The target was VapC51, a ribonuclease from the Mycobacterium tuberculosis complex. The site was a largely helical surface that mixed hydrophobic and charged side chains, and the binder was a nanobody.

Target sequence: MALKYLLDTSVIKRLSRPAVRRAVEPLAEAGAVARTQITDLEVGYSARNETEWQRLMVALSAFDLIESTASHHRRALGIQRLLAARSQRGRKIPDLLIAAAGEEHGLVVLHYDADFDLIAAVTGQPCQWIVPAGTID

Starting nanobody: EVQLVESGGGLVQPGRSLTLSCAASGFFFFLTLDGWYRQAPGKQRELVAAIAREATLYADSVKGRFTISRDNAKNSIYLQMNSLRPEDTALYYCARSDVTFGEPLEEVWGQGTQVTVSS

Predicted structure:
Amino acid sequence: MALKYLLDTSVIKRLSRPAVRRAVEPLAEAGAVARTQITDLEVGYSARNETEWQRLMVALSAFDLIESTASHHRRALGIQRLLAARSQRGRKIPDLLIAAAGEEHGLVVLHYDADFDLIAAVTGQPCQWIVPAGTID
Amino acid sequence: EVQLVESGGGLVQPGRSLTLSCAASGFFFFLTLDGWYRQAPGKQRELVAAIAREATLYADSVKGRFTISRDNAKNSIYLQMNSLRPEDTALYYCARSDVTFGEPLEEVWGQGTQVTVSS
């Protein structure tokens, strides 16, 4: 199955919500969903010990890994510049990197974060709310 | 109500092999993280091996000797234990967790199966 989607951390952190899980599960089972290393860092940030960290990393294998690259970082800076030109600064660094990776790999970014509406307005890339905005916290 | 039942334990000589099985009842979820743990007398329970979709994790002490596998159709988890050593003697438990990132991991445990390795 070919990759079609790239998950933002906002989705992964909400997998406890049934609506989010129902939306993600069939795509992940089909092998259509990737993650980047930024998500791995954000998930691992909260681990309380090495064993918990290792178990979380094994669980992330449910999503295919796209490795972060220098090209993603250069494009993320470019996106930041475009947002600054619109007085829309202050977008989180992980969002910029995830957007850059999604754009370069031709993947639809799945998210629950309004920042991607602003990013998509300057890049033209497809971004999709995993569930309608405002239906969960 | 997920229930886990281990089997396959026993008394074996060093250098021999055993296969542990864990039959799960209840639902299967693609984000299920399954694992084998062991507890020797007077020690804390420790992770032996874990498995998710395509990734595995092994404790350093068992790498190259033990293999975890999962059969989703049978809702079963296995531990192939080769080249057994006396220090592998322990009560072996399987565990299942539905991983929800950003929340503490919660596990369901079996009752355990004893493995004793001695000459």

Neither structures nor outcomes were measured: every effect on binding was computed from a structure prediction model's assessment of the interface. Numbering runs sequentially along each chain, without an antibody scheme. All substitutions were in the binder, and each design was compared with the best so far, called the reference.

## Design 1: G102A

G102, in CDR3, had no stable contact with the target. The calculation favored alanine, and this design became the reference. A102 made no stable contact either, but binder L31 gained backbone hydrogen bonds to target R21 and E25. Alanine may have helped indirectly by restricting a flexible loop.

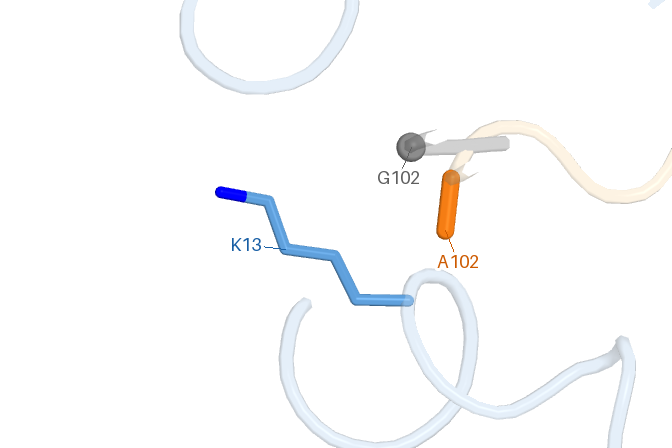
G102A near target K13, with the old side chain gray, the new one orange and target residues blue. The close-ups each come from a single predicted structure, whose polar contacts are dashed; the description keeps to bonds found in a majority of the models.

## Design 2: V99N

V99, in CDR3, rested against target A59 and made a backbone hydrogen bond to R21. Asparagine was strongly disfavored. It contacted target S16 instead, and binder L31 lost its new hydrogen bonds. A polar amide was probably a poor replacement for valine against alanine's methyl group.

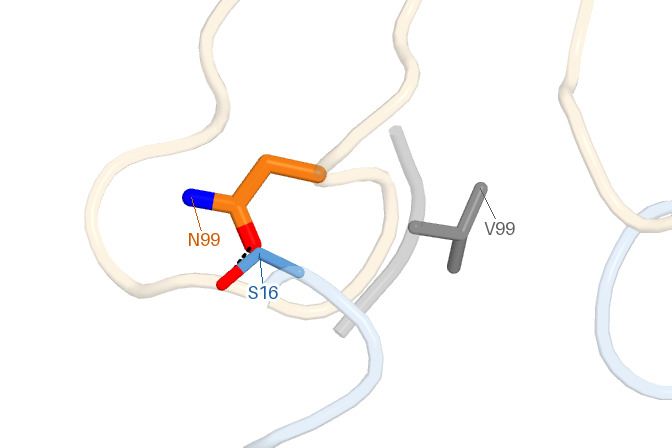
V99N and target S16, with the old binder overlaid on the new pose.

## Design 3: T100I

The next residue, T100, lay against target S16. The calculation strongly disfavored isoleucine here. I100 moved to target A59, binder V99 picked up S16, and binder L31 lost its hydrogen bonds. The greasier side chain may have pulled CDR3 out of register.

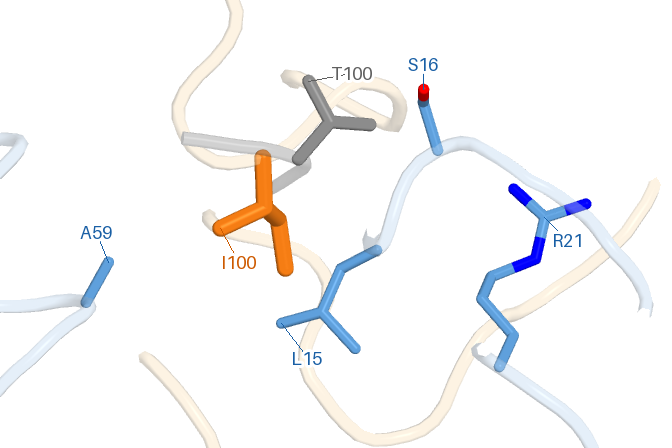
T100I among target L15, S16, R21 and A59.

## Design 4: L31K

In CDR1, L31 touched target L15, R21, E25 and F63. Lysine was heavily disfavored. Of those partners it kept only L15, and the backbone hydrogen bonds disappeared. This partly hydrophobic niche likely suited leucine better than a positive charge close to an arginine.

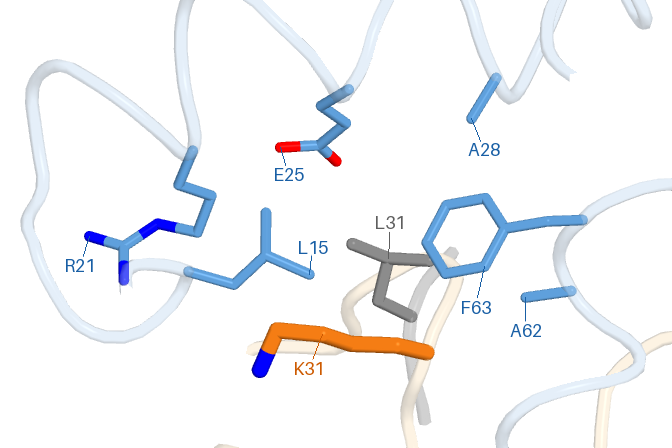
L31K with target L15, R21, E25 and F63.

## Design 5: F29T

F29, also in CDR1, leaned on target E25. Threonine was favored and joined G102A in the reference. T29 only grazed target R21 and E25, while binder F30 traded its contact with target E29 for V24 and F63. Removing one ring may have let its neighbor settle onto more hydrophobic surface.

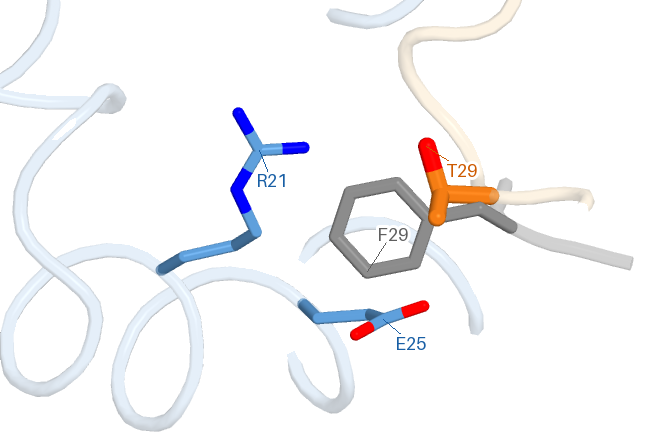
F29T beside target R21 and E25.

## Design 6: A52M+D98W

A52 in CDR2 touched target V58, and D98 in CDR3 formed a salt bridge with target R21. The pair was strongly disfavored by the calculation. M52 shifted to target A59 and A62, while W98 found no lasting partner. Crowding or the lost salt bridge could have been responsible, but neither substitution was tested alone.

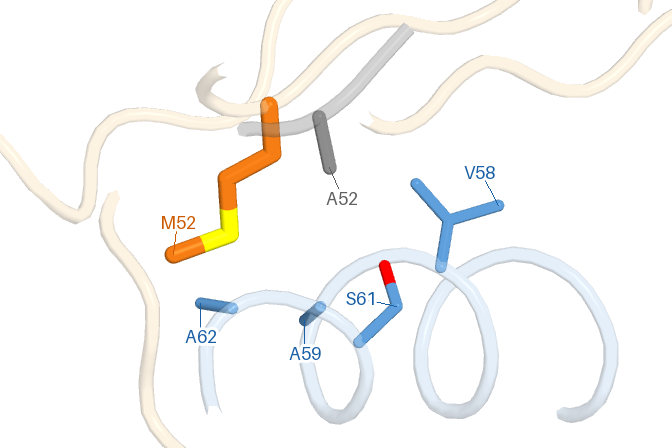
A52M near target V58, A59, S61 and A62.

## Design 7: L57Y

L57, in CDR2, contacted target Q54 and V58. Tyrosine was neither favored nor disfavored, so the reference kept leucine. Y57 held only Q54, but binder L33 picked up V58, possibly offsetting the loss.

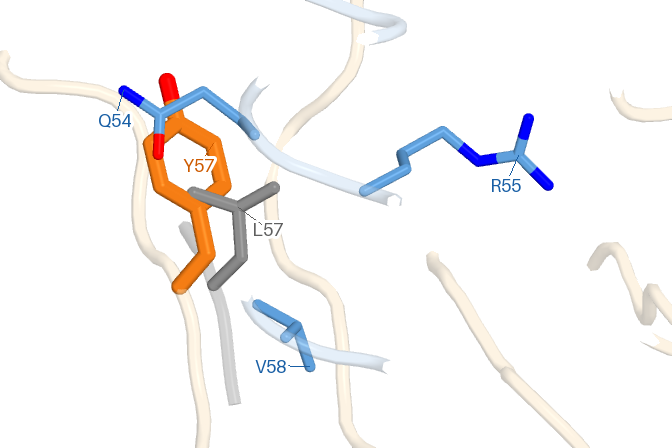
L57Y alongside target Q54, R55 and V58.

## Design 8: S97M

The CDR3 residue S97 was hydrogen-bonded to target R55. The calculation disfavored methionine. M97 still touched the arginine but lacked the hydrogen bond, and binder L47 lost contact with R55. A long nonpolar side chain probably fitted this spot less well than a small hydroxyl.

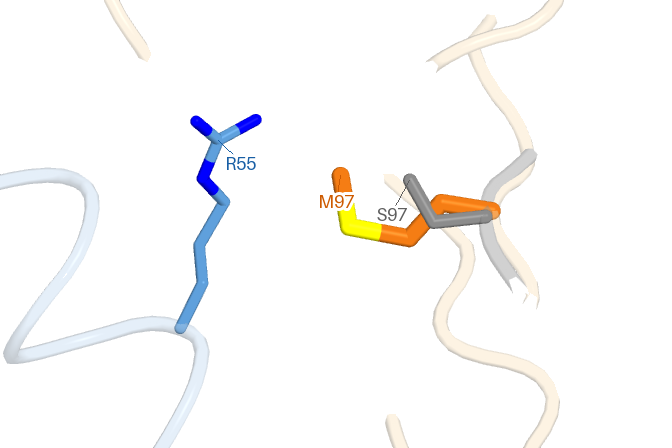
S97M next to target R55.

## Design 9: R53N+T100F

R53 in CDR2 hydrogen-bonded to the target backbone at A28 and E29 and touched A62, while T100 in CDR3 met target S16. Together the substitutions were strongly disfavored. N53 retained only A62, and F100 left S16 for target I12, L15, A59 and L60. The added hydrophobic contact apparently could not repay what was lost, although the two effects were not separated.

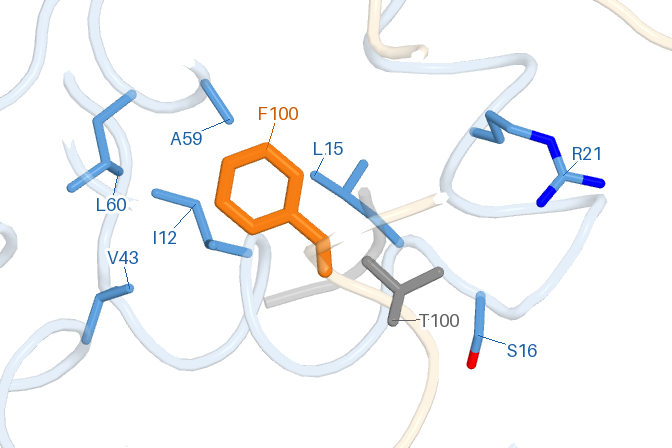
T100F among target I12, L15, S16, A59 and L60.

## Design 10: V99K

In the reference, V99 still sat against target A59. Lysine was disfavored by a wide margin. It made no consistent contact, and binder S97 lost its hydrogen bond to target R55. As with asparagine, the likely problem was giving up a compact hydrophobic side chain.

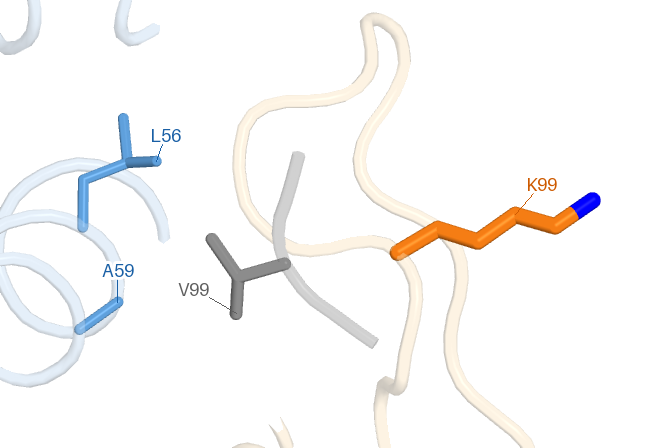
V99K near target L56 and A59.

## Design 11: L57F

Phenylalanine replaced the CDR2 leucine that touched target Q54 and V58. The calculation was essentially indifferent, and the reference stood. Like tyrosine, F57 kept Q54 while binder L33 took over V58, suggesting that the ring's hydroxyl mattered little.

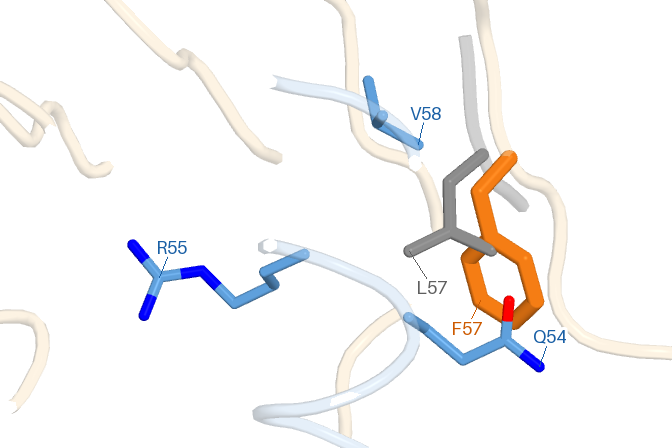
L57F alongside target Q54, R55 and V58.

## Design 12: E54S+A55W

Both CDR2 residues made backbone hydrogen bonds to target S61, and A55 also touched target V58. This combination was heavily disfavored. S54 bonded to the backbone of S61 and W55 lay across V58 and S61, but binder R53 lost its packing against target A62. Tryptophan may have crowded the loop, though E54S could also have contributed.

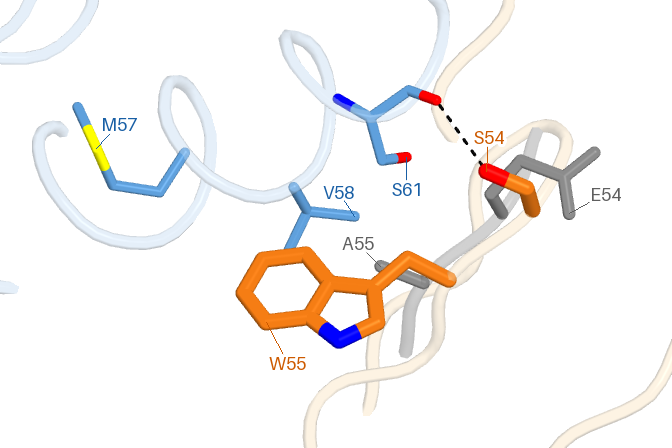
E54S+A55W with target M57, V58 and S61.

## Design 13: A55G+L57Y

A55 and L57 shared target V58, with A55 also bonded to target S61 and L57 touching Q54. The result was about neutral, and neither substitution was kept. Both positions released V58 but retained their other partners. Binder L33 again moved onto V58, which may have compensated.

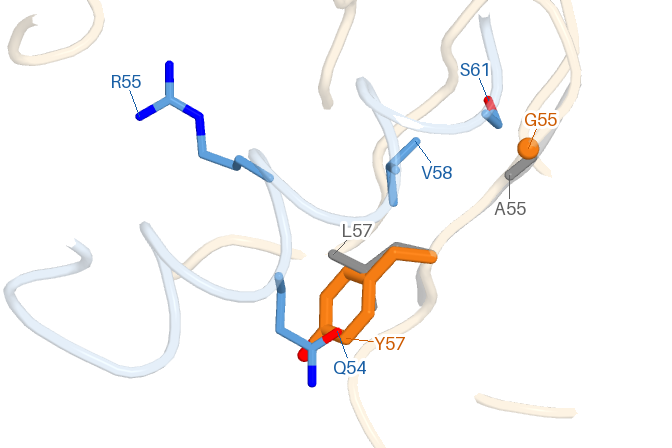
A55G+L57Y with target Q54, R55, V58 and S61.

## Design 14: V99S+A102E

Within CDR3, V99 contacted target A59, and A102 by now touched target K13. The calculation disfavored the pair. S99 hardly reached A59, whereas E102 kept K13 and added a hydrogen bond to target S16. Losing valine's packing would fit the earlier results at position 99, but that effect was not isolated here.

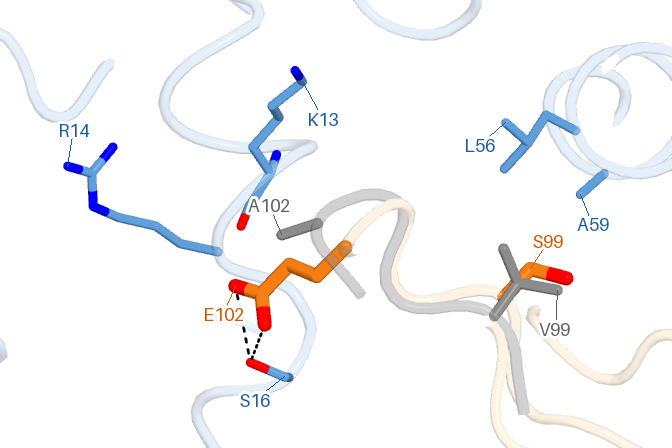
V99S+A102E near target K13, S16 and A59.

## Design 15: F30V+E107D

F30 in CDR1 covered target V24, E25, A28 and F63, while E107 in CDR3 formed a salt bridge with target R55. This design was favored and became the reference. V30 nestled against target A28, E29 and A62, with a backbone hydrogen bond to E29, and binder T29 gained a hydrogen bond to target E25. D107 preserved the salt bridge. A slimmer CDR1 may have fitted the helix more closely, but neither substitution could be credited alone.

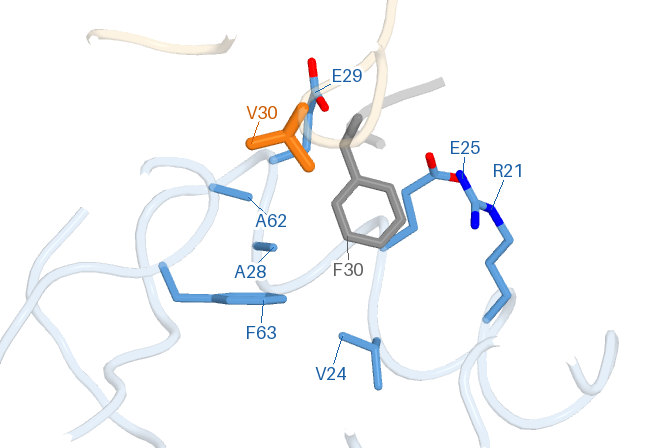
F30V among target V24, E25, A28, E29, A62 and F63.

## Design 16: L57Y

In the updated reference, L57 touched target Q54, R55 and V58. Tyrosine again made no appreciable difference to the calculation and was not retained. Y57 kept only Q54, and binder L105 lost its contacts with target E52. The contacts did not explain why these losses were tolerated.

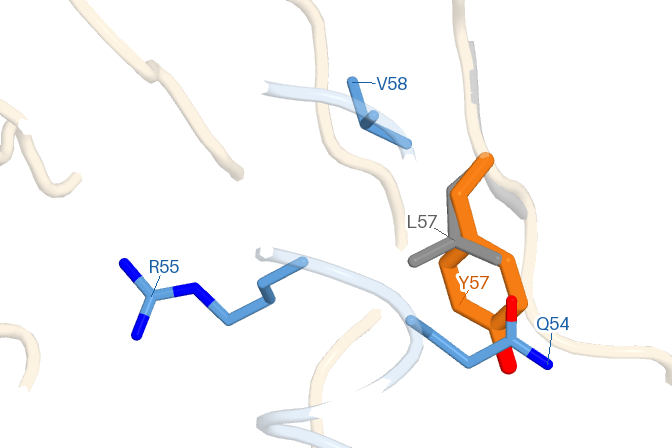
L57Y beside target Q54, R55 and V58.

## The resulting binder and what the predictions favored

The best was design 15, carrying F29T+F30V+G102A+E107D. The calculation strongly favored it over the starting nanobody, and its interface was predicted with confidence.

Final nanobody: EVQLVESGGGLVQPGRSLTLSCAASGFFTVLTLDGWYRQAPGKQRELVAAIAREATLYADSVKGRFTISRDNAKNSIYLQMNSLRPEDTALYYCARSDVTFAEPLEDVWGQGTQVTVSS

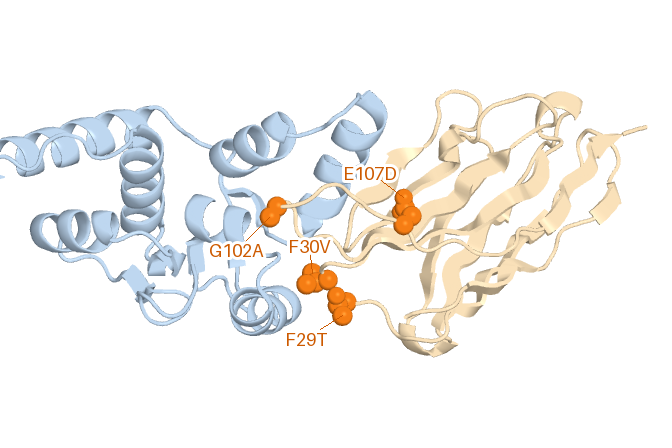
The final complex, with the target pale blue, the binder pale orange and side chains changed from the start as orange spheres.

In the model, binder F101 filled a hydrophobic patch formed by target I12, L15, V43, L56, A59, L60 and F63, although it was never varied. Around it, the predictions favored compact, hydrophobic valine at 99, small, polar threonine at 100, and alanine over glycine at 102. In CDR1 they favored leucine at 31 and smaller, branched residues over phenylalanine at 29 and, together with E107D, at 30.

Complementary polar groups completed the modelled interface. Binder D98 paired with target R21, binder R53 with target D64, and binder Y37 and D107 with target R55. Position 57 accepted leucine or an aromatic ring about equally.

The predictions argued against lysine at 31, polar or charged residues at 99, and larger hydrophobic residues at 97 or 100. Extra bulk at 52, 55 or 98 was also disfavored, though only tested in paired substitutions. Overall, they favored modestly sized side chains around the hydrophobic anchor, with the salt bridges preserved.